# Designing a minibinder for lachrymatory-factor synthase

The binder covers a patch of lachrymatory-factor synthase from Iris pallida made of several β-strands, the loops beside them and a short stretch of helix. Valines, prolines and an alanine give the patch a nonpolar character, with lysines and histidines around them. Every structure and binding effect described here comes from computation, and none from laboratory measurement.

Target sequence: MQSSTQKWEVSATSSKLNGVKADQAWSLLAGSYYDLHKYAPSIVVASKKVSDGIRHVTFTRAGSPTVYWSKERLLKMDQDERAYTYESVENTLGLVNMVSKVRVVPAGTDSCAVEWSLVSEPAPGLARSDLTSLLQAAASDTAKKVGEFLRSGAK

Starting binder, a helical protein of 69 residues: MDNKELLKQMLEAMREIFRADGEFREILEDAGGDEDKADEAIIKYFKENFSDTDFVKRLIELWDEYKRQ

Computed backbone of the complex, before any changes:
């Protein structure tokens, strides 16, 4: 009997950003698609706009010299959900049919968190836990940077 | 891993980014085919544009140490 191909579904959420409303965080993230390196500096090496809706992101694990890249098409920018969804059209991770979502989740009236989720077929040579760790670093960095940018600019 | 080997691996990763992007040929051409000069140009580009990332900060530190030897 031939086994079917599994799909990975992974998700990570940042610690709560106290004193940051979801709309404040979302206003920054909605404009951040081509500037991911500013929001996830521990795992993103560089990012740039390739064309409308397409970014090229170079990333690594913290402290690793091994580098991966992903060319990513924005699929939806959802203001009501405070989320954007993108797919990878080509990458060096071996992820096939990868779709990912970045969302600002309210955590009470004056707080929020950043959630990063991903669905794909399993990649040969990559553990599912490696993806979870990348998403956790991305979510944690992004929340930290949002808080920093709002404090520096909102004074 | 020692710092020279780490630098070598990070520089090769940076060159690969430009190869995949199709821009490395121009950088190397402007350097007259000199890989050290091409690496200097690559370092300058990342320093100017992405110095706020942890990878690039570490790369610059290692490059500066290498140049001082």
């Amino acid at each position: 009997m031939q086994s079917s191909t599994q799909k990975w579904e992974v998700s990570a959420t940042s610690s709560k950003l106290n004193g940051v409303k979801a709309d404040q965080a979302w206003s920054l993230l909605a404009g951040s698609y081509y500037d991911l390196h500013k929001y996830a500096p521990s795992i993103v090496v560089a990012s740039k706009k390739v064309s409308d809706g397409i970014r090229h992101v170079t990333f690594t694990r913290a402290g690793s010299p091994t580098v991966y890249w992903s060319k990513e098409r924005l699929l939806k920018m959802d203001q009501d959900e405070r989320a954007y969804t993108y797919e990878s059209v080509e990458n060096t991770l071996g992820l096939v049919n990868m779709v990912s979502k970045v969302r600002v989740v309210p955590a009470g009236t004056d707080s929020c968190a950043v959630e990063w989720s991903l669905v794909s077929e399993p990649a040969p040579g990559l553990a599912r836990s490696d993806l979870t760790s990348l998403l956790q670093a991305a979510a944690s960095d992004t929340a930290k940077k949002v808080g920093e940018f709002l404090r520096s600019g909102a004074k | 891993m020692d710092n020279k080997e780490l630098l070598k691996q990070m520089l090769e990763a940076m060159r690969e980014i430009f190869r995949a992007d199709g821009e490395f040929r121009e950088i190397l051409e402007d350097a007259g085919g000199d890989e050290d000069k091409a690496d200097e140009a690559i370092i300058k580009y990342f320093k100017e544009n992405f110095s706020d990332t942890d990878f690039v900060k570490r790369l610059i530190e290692l490059w500066d140490e290498y140049k001082r030897q």

At the start, the binder's first helix lies across the target's Pro65, Val67 and Thr58, while binder Asp21 and Glu23 form salt bridges with target Lys48. The binder loop carrying Phe50 and Thr53 meets the target around His37 and Ala46. From the fourth helix, binder Asp54 reaches target Pro41, and binder Phe55 sits between target Val45 and Pro65.

Each variant changes the binder and is compared with the parent sequence, meaning the best design up to that point.

## Variant 1: valine 56 to alanine

Changing valine 56 to alanine is disfavored by the calculation. This fourth-helix valine only grazes the target's Val45, and alanine keeps no steady contact. Nearby packing shifts as well: binder Met14 leaves target Val45 as binder Phe46 reaches it, and binder Phe55 loses target Thr60. The valine may therefore matter mainly by holding its neighbors in place. The parent sequence stays.

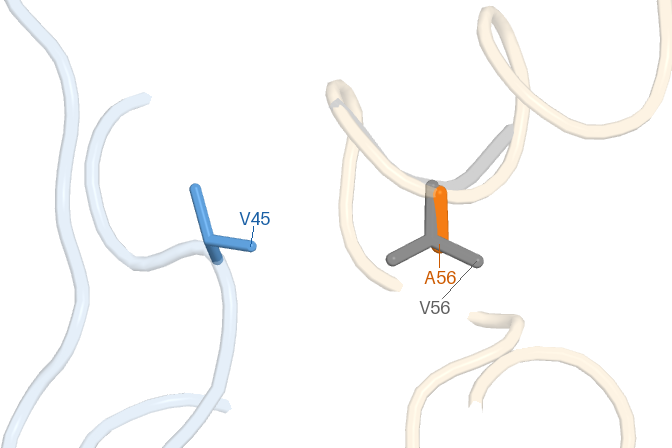
Valine 56 to alanine beside target Val45, with the old side chain gray, the new one orange and target residues blue. Only one of the repeated predictions is pictured each time, with dashes for its possible hydrogen bonds; a bond that most other predictions lack is treated as absent in the text.

## Variant 2: glutamate 23 to tyrosine

With glutamate 23 changed to tyrosine, predicted affinity is about the same. The glutamate, in the loop after the first helix, pairs with the target's Lys48. Tyrosine gives up that salt bridge and rests against Lys48 and Val50 instead. A ring can lie along a lysine's hydrocarbon stem, so one interaction plausibly pays for the other. Glutamate is kept.

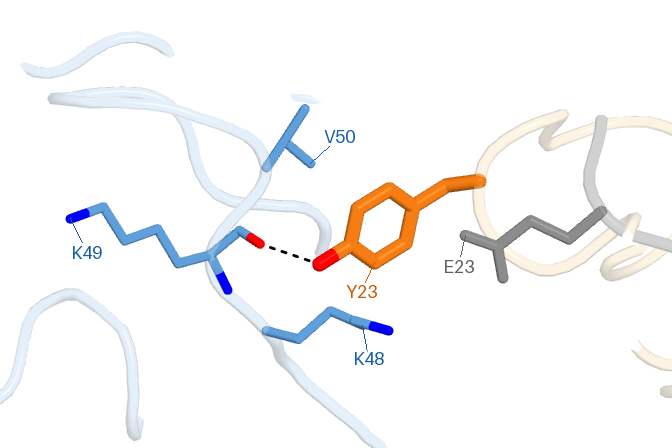
Glutamate 23 to tyrosine near target Lys48, Lys49 and Val50, with the old binder laid onto the new pose.

## Variant 3: alanine 13 to serine and phenylalanine 55 to tyrosine

Changing alanine 13 to serine and phenylalanine 55 to tyrosine makes the binder more likely to bind, by the model. In the first helix, Ala13 simply touches the target's Val67, whereas serine hydrogen-bonds to that residue's backbone and contacts target Thr66. Tyr55 keeps the phenylalanine's packing against target Val45, Thr60, Pro65 and Val67, and adds a hydrogen bond to the Pro65 backbone. Elsewhere, binder Ile17 gains target Tyr68 and Trp69, and binder Met14 loses target Val45.

Each change adds a hydroxyl near the same target loop, whose backbone evidently has polar groups available. Either or both could account for the gain. This variant becomes the parent sequence.

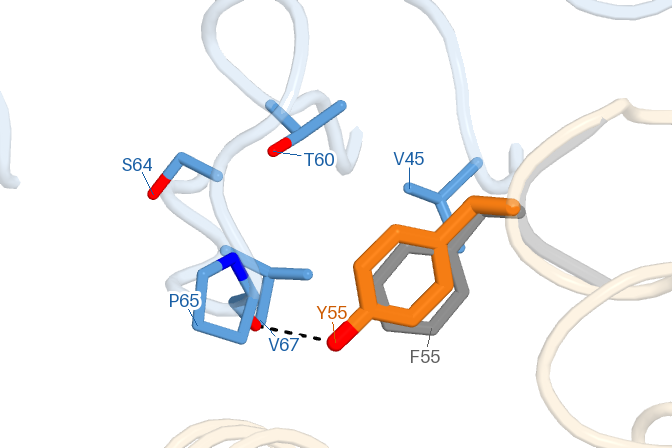
Phenylalanine 55 to tyrosine among target Val45, Thr60, Pro65 and Val67.

## Variant 4: glutamine 9 to tryptophan and tyrosine 55 to leucine

Predicted affinity is much lower with glutamine 9 changed to tryptophan and tyrosine 55 to leucine. Trp9, in the first helix, keeps the glutamine's contact with target Pro65 and adds a hydrogen bond to target Thr66. Leu55 still reaches target Val45 and Thr60, but loses Pro65, Val67 and the backbone hydrogen bond. Binder Met10 and Ser13 also lose packing on that loop, and binder Asp21 loses a hydrogen bond to target His56.

Leucine seems too short to span the site, though the bulky tryptophan could also be displacing the helix. Neither change is kept.

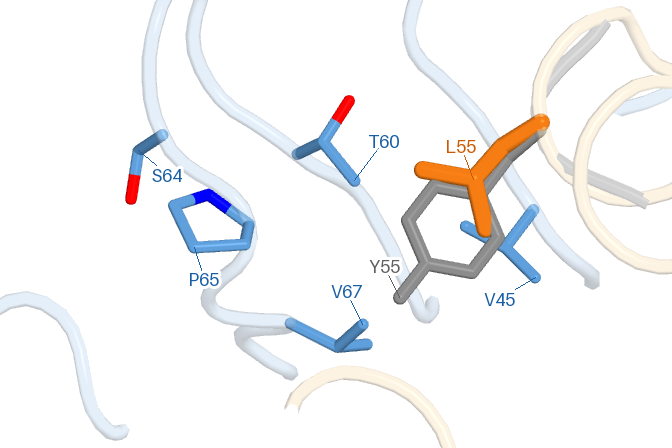
Tyrosine 55 to leucine near target Val45, Thr60, Pro65 and Val67.

## Variant 5: methionine 10 to leucine and phenylalanine 50 to arginine

The calculation strongly disfavors changing methionine 10 to leucine together with phenylalanine 50 to arginine. In the parent sequence, Met10 rests on the target's Pro65, and Phe50 on its His37, Ala46 and Ser47. The model cannot place this variant with confidence, so there are no new contacts to interpret. Replacing a ring with a flexible cation is the more drastic change chemically, but the two effects cannot be separated. Both are dropped.

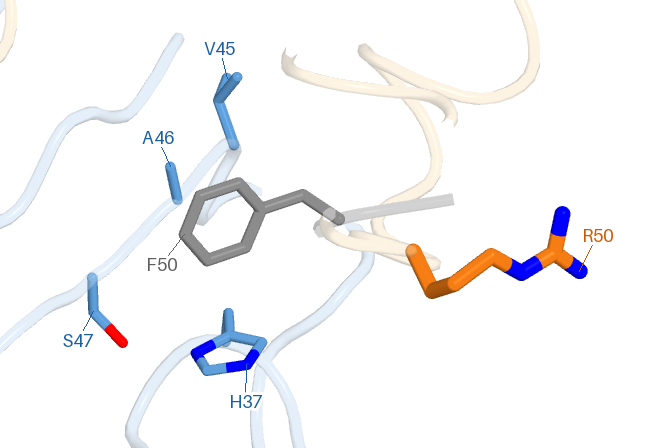
Phenylalanine 50 to arginine near target His37, Ala46 and Ser47, with the variant laid onto the earlier design's pose.

## Variant 6: isoleucine 17 to phenylalanine and phenylalanine 50 to isoleucine

With isoleucine 17 changed to phenylalanine and phenylalanine 50 to isoleucine, the model finds binding less likely. Ile17, in the first helix, lies against the target's Val67, Tyr68 and Trp69, while the larger phenylalanine meets His56 and Thr58 instead. Ile50 holds none of the old ring's contacts steadily. Crowding at one position, lost packing at the other, or both could be responsible. The parent sequence stands.

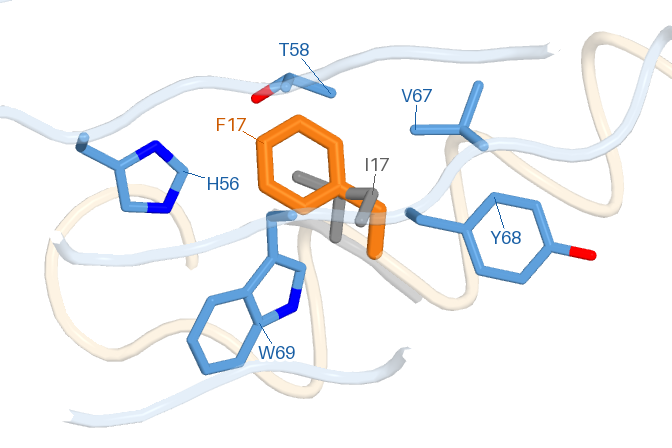
Isoleucine 17 to phenylalanine among target His56, Thr58, Val67, Tyr68 and Trp69.

## Variant 7: isoleucine 17 to serine

Changing isoleucine 17 to serine raises predicted affinity. Where isoleucine presses against the target's Val67, Tyr68 and Trp69, serine just brushes Val67 and Trp69. Binder Ser13 also loses its contact with target Thr66. The contacts do not explain the gain, although a smaller side chain might let the helix settle more comfortably. Ser17 joins the parent sequence.

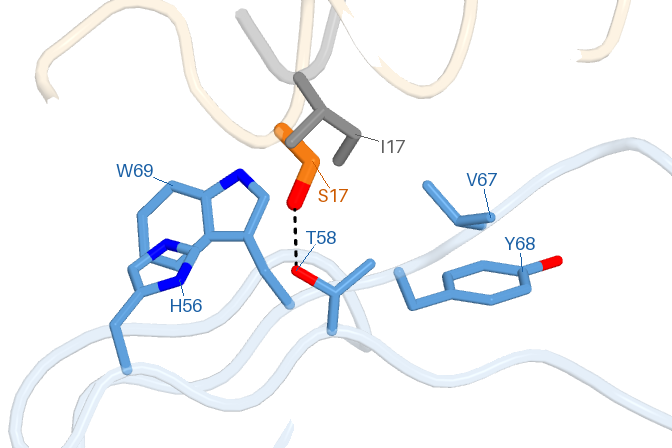
Isoleucine 17 to serine near target Val67, Tyr68 and Trp69.

## Variant 8: phenylalanine 18 to asparagine and threonine 53 to tyrosine

Changing phenylalanine 18 to asparagine and threonine 53 to tyrosine leaves the binder far less likely to bind, by the model. Phe18, in the first helix, hardly reaches the target's Thr58 and may mostly support the binder's own fold. Thr53 nestles among target His37, Pro41, Val44 and Val45 and hydrogen-bonds to the Val45 backbone, in a space that may be too tight for tyrosine. No reliable pose emerges to test either explanation, and both changes are discarded.

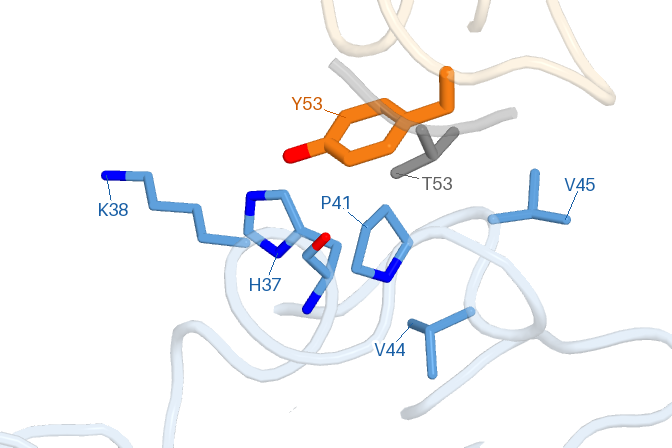
Threonine 53 to tyrosine near target His37, Pro41, Val44 and Val45.

## Variant 9: phenylalanine 50 to tyrosine

The calculation is essentially indifferent to changing phenylalanine 50 to tyrosine. The ring keeps its contacts with the target's His37, Ala46 and Ser47, and gains a hydrogen bond to the Ser47 backbone. That bond may only repay the cost of taking the hydroxyl out of water. The parent sequence retains phenylalanine.

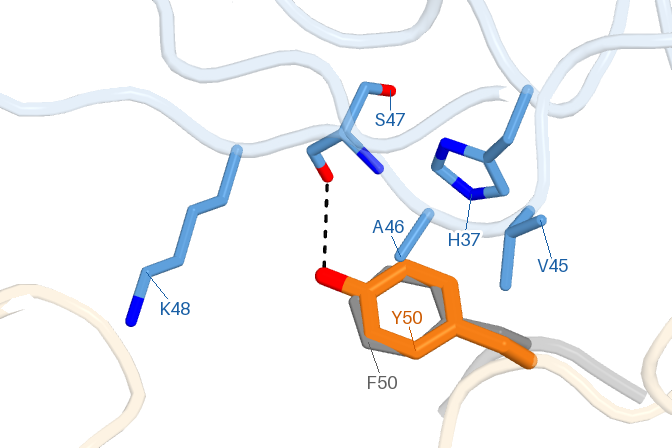
Phenylalanine 50 to tyrosine beside target His37, Ala46 and Ser47.

## Variant 10: aspartate 21 to leucine and phenylalanine 50 to alanine

Predicted affinity falls sharply when aspartate 21 changes to leucine and phenylalanine 50 to alanine. Asp21, at the end of the first helix, has no steady partner in the current parent sequence, and leucine finds the target's His56. Ala50, however, loses all of the ring's packing. Binder Asp54 also stops packing against target Pro41, while binder Ser13 regains target Thr66. The missing ring is the likelier cause, although leucine is not tested alone. Neither change carries forward.

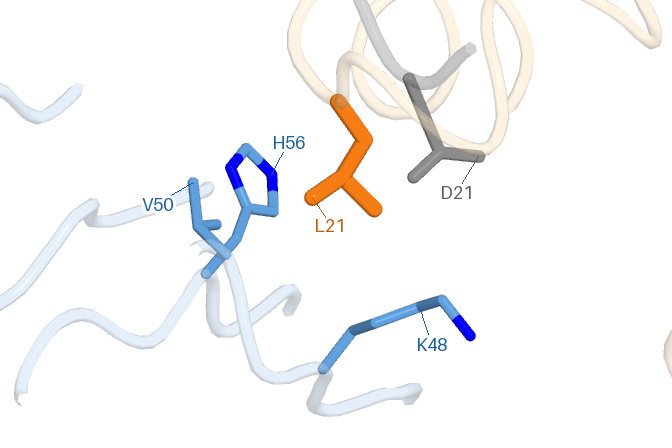
Aspartate 21 to leucine near target Lys48, Val50 and His56.

## Variant 11: tyrosine 55 to glutamate

Changing tyrosine 55 to glutamate is strongly disfavored by the calculation. Glutamate touches only the target's Val45, losing Thr60, Pro65, Val67 and the backbone hydrogen bond. This largely nonpolar site offers little to compensate a carboxylate. As a single change, it shows that position 55 matters in its own right, and suggests that the leucine there contributed to the loss in variant 4. Tyrosine stays.

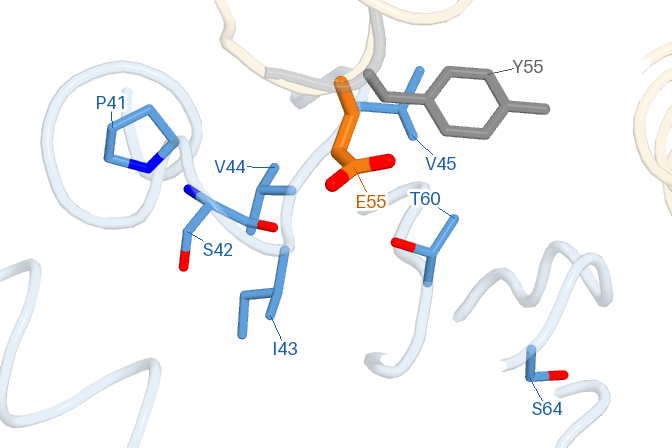
Tyrosine 55 to glutamate near target Pro41, Val45, Thr60 and Ser64.

## Variant 12: phenylalanine 50 to isoleucine and aspartate 52 to tryptophan

With phenylalanine 50 changed to isoleucine and aspartate 52 to tryptophan, binding is much less likely in the model. This time Ile50 reaches the target's His37 and Ala46, though not Ser47. Asp52, in the same loop, skims target His37, Lys38 and Pro41, while tryptophan leans on His37 alone. Such modest contact differences do not fully explain so large a drop. Losing both the ring and a negative charge near target Lys38 may contribute. The parent sequence is unchanged.

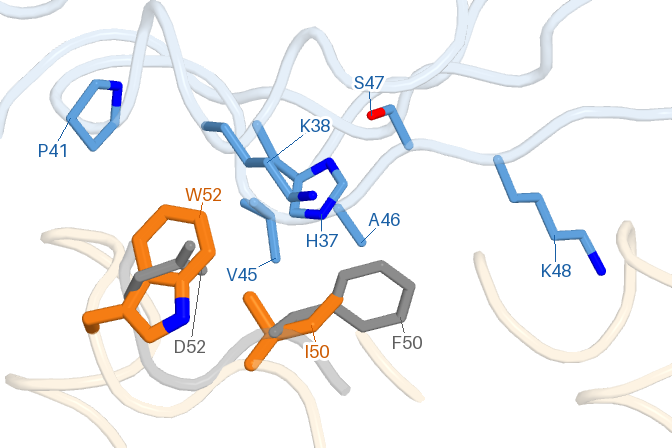
Phenylalanine 50 to isoleucine and aspartate 52 to tryptophan near target His37, Lys38, Pro41, Ala46 and Ser47.

## Variant 13: phenylalanine 50 to aspartate

Changing phenylalanine 50 to aspartate lowers predicted affinity. The short, charged side chain makes no lasting contact where the ring covers the target's His37, Ala46 and Ser47. Binder Ser13 regains target Thr66, evidently without making up the difference. With no second change involved, this is the most direct evidence that the ring is useful, and phenylalanine is kept.

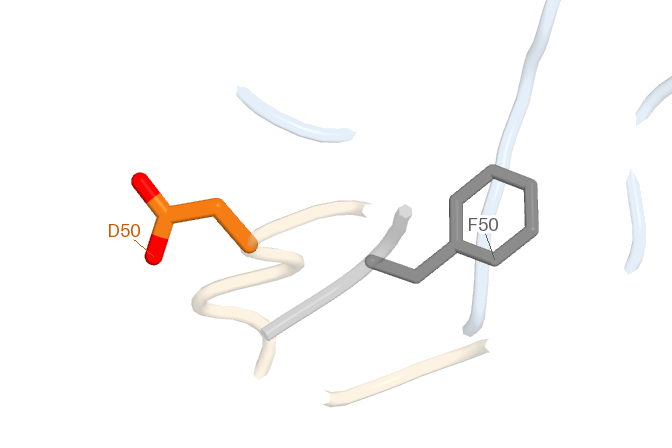
Phenylalanine 50 to aspartate, with the old binder laid onto the new pose and no target residue close enough to be drawn.

## Variant 14: serine 17 to threonine and phenylalanine 50 to tyrosine

Changing serine 17 to threonine and phenylalanine 50 to tyrosine leaves predicted affinity about level. Threonine's extra methyl group firms up contact with the target's Val67 and Trp69, while binder Met14 loses target Val67. Tyr50 again keeps the ring's packing and bonds to the backbone of target Ser47. Since tyrosine alone is neutral, threonine appears to be roughly neutral too: more contact at position 17 brings no evident benefit. Neither change is adopted.

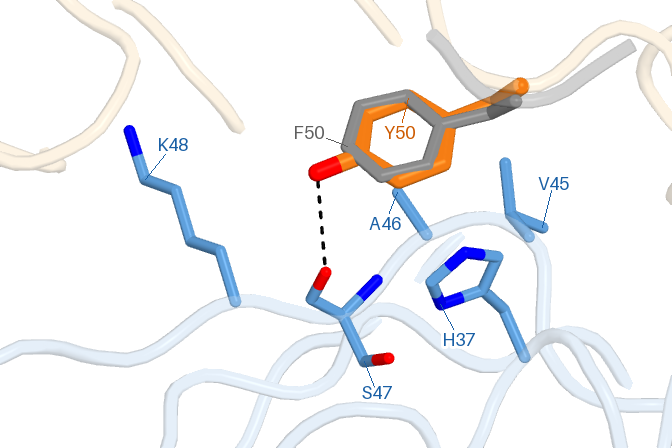
Phenylalanine 50 to tyrosine, from the variant with Thr17, beside target His37, Ala46 and Ser47.

## Variant 15: aspartate 21 to serine and phenylalanine 50 to tyrosine

The calculation favors changing aspartate 21 to serine together with phenylalanine 50 to tyrosine. Unlike the unpartnered aspartate, Ser21 sits against the target's Trp69, and its backbone hydrogen-bonds to target Lys71. Tyr50 packs against target His37 and Ala46 and bonds to the Ser47 backbone. Binder Ser13, Glu23 and Phe24 gain packing with target Thr66, Lys48 and Ala46 respectively, while binder Met14 loses target Val67.

Tyrosine alone makes no difference to this same parent sequence, so the gain probably comes from serine, by itself or in concert with tyrosine. A small, uncharged residue may let the end of the helix approach more closely. Both changes enter the parent sequence.

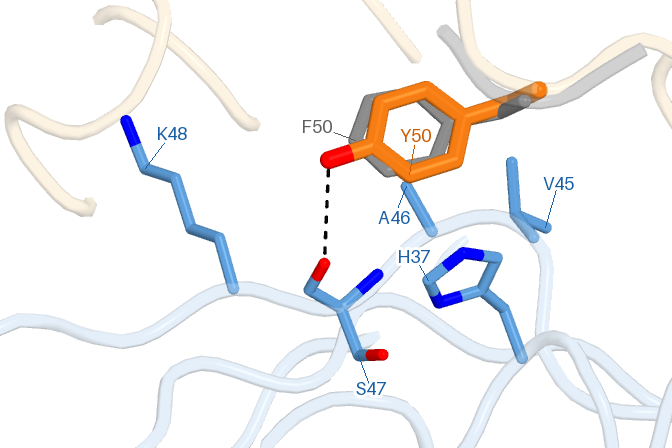
Phenylalanine 50 to tyrosine, from the variant with Ser21, beside target His37, Ala46 and Ser47.

## Variant 16: alanine 20 to methionine and tyrosine 50 to leucine

Predicted affinity is far lower with alanine 20 changed to methionine and tyrosine 50 to leucine. Ala20, in the first helix, only grazes the target's Trp69. Methionine takes over both the Trp69 packing and the backbone bond to target Lys71 from binder Ser21, which moves to target His56 as binder Glu23 leaves it. Binder Met14 reaches target Val45, and binder Ser17 bonds to target Thr58. Leu50, meanwhile, keeps no steady contact. The lost ring fits the earlier pattern, but the rearranged helix contacts may cost something too. Both changes are dropped.

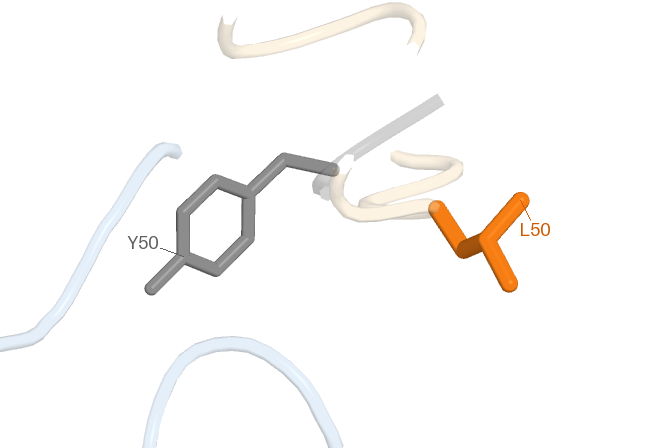
Tyrosine 50 to leucine, with the old binder laid onto the new pose and no target residue near enough to be drawn.

## Variant 17: glutamine 9 to glutamate

Changing glutamine 9 to glutamate makes binding neither more nor less likely, by the model. Both side chains rest against the target's Pro65. They are nearly the same shape, so this contact seems to depend little on charge. Glutamine remains.

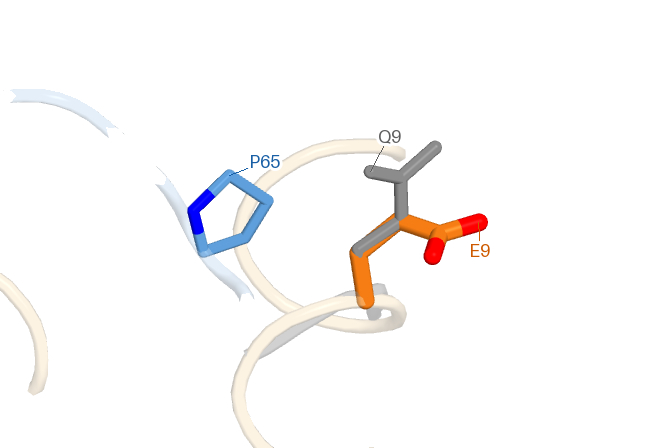
Glutamine 9 to glutamate beside target Pro65.

## The final design

The best design is variant 15, which carries serine at positions 13, 17 and 21 and tyrosine at positions 50 and 55. Its predicted affinity is much higher than that of the starting binder, and the model is confident of its interface.

Final sequence: MDNKELLKQMLESMRESFRASGEFREILEDAGGDEDKADEAIIKYFKENYSDTDYVKRLIELWDEYKRQ

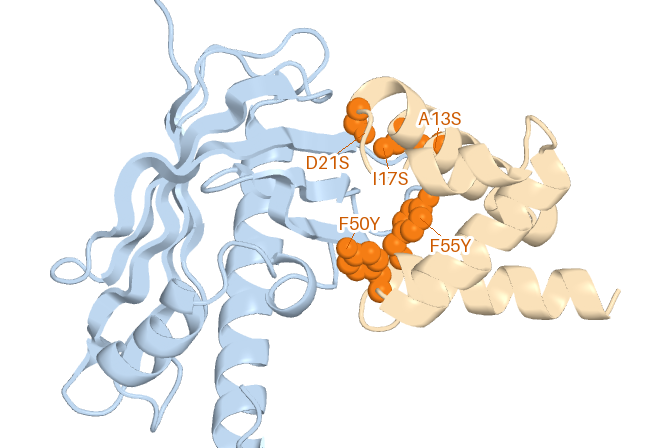
The whole final complex, with the target pale blue, the binder pale orange and the side chains that differ from the start as orange spheres.

## What this target wants from a binder

The predictions favor aromatic rings at binder positions 50 and 55. Tyr55 spans the target's Val45, Thr60, Pro65 and Val67 and bonds to the Pro65 backbone. Position 50 covers target His37 and Ala46, where phenylalanine and tyrosine do about equally well. Between the rings, binder Thr53 and Asp54 hydrogen-bond to the backbone of target Val45 and Pro41, although neither is tested alone.

Along the first helix, the predictions favor small polar residues: serine at 13 against the backbone of target Val67, serine or threonine at 17, and serine at 21 beside target Trp69 and Lys71. The evidence is direct for position 17, while the other two serines come from paired changes. Binder Leu6, Gln9 and Met10 cover target Pro65, and binder Glu23 forms salt bridges with target Lys48 and Lys71, with binder Phe24 packing alongside. Glutamate at 9 and tyrosine at 23 are each tolerated where tried.

Above all, the calculations argue against giving up either ring, since every variant with an aliphatic or charged residue at 50 or 55 is disfavored. They also argue against trimming binder Val56 to alanine. Bulkier residues at binder positions 9, 17, 20, 52 and 53 deserve caution, although each appears only alongside another change that could explain the predicted loss.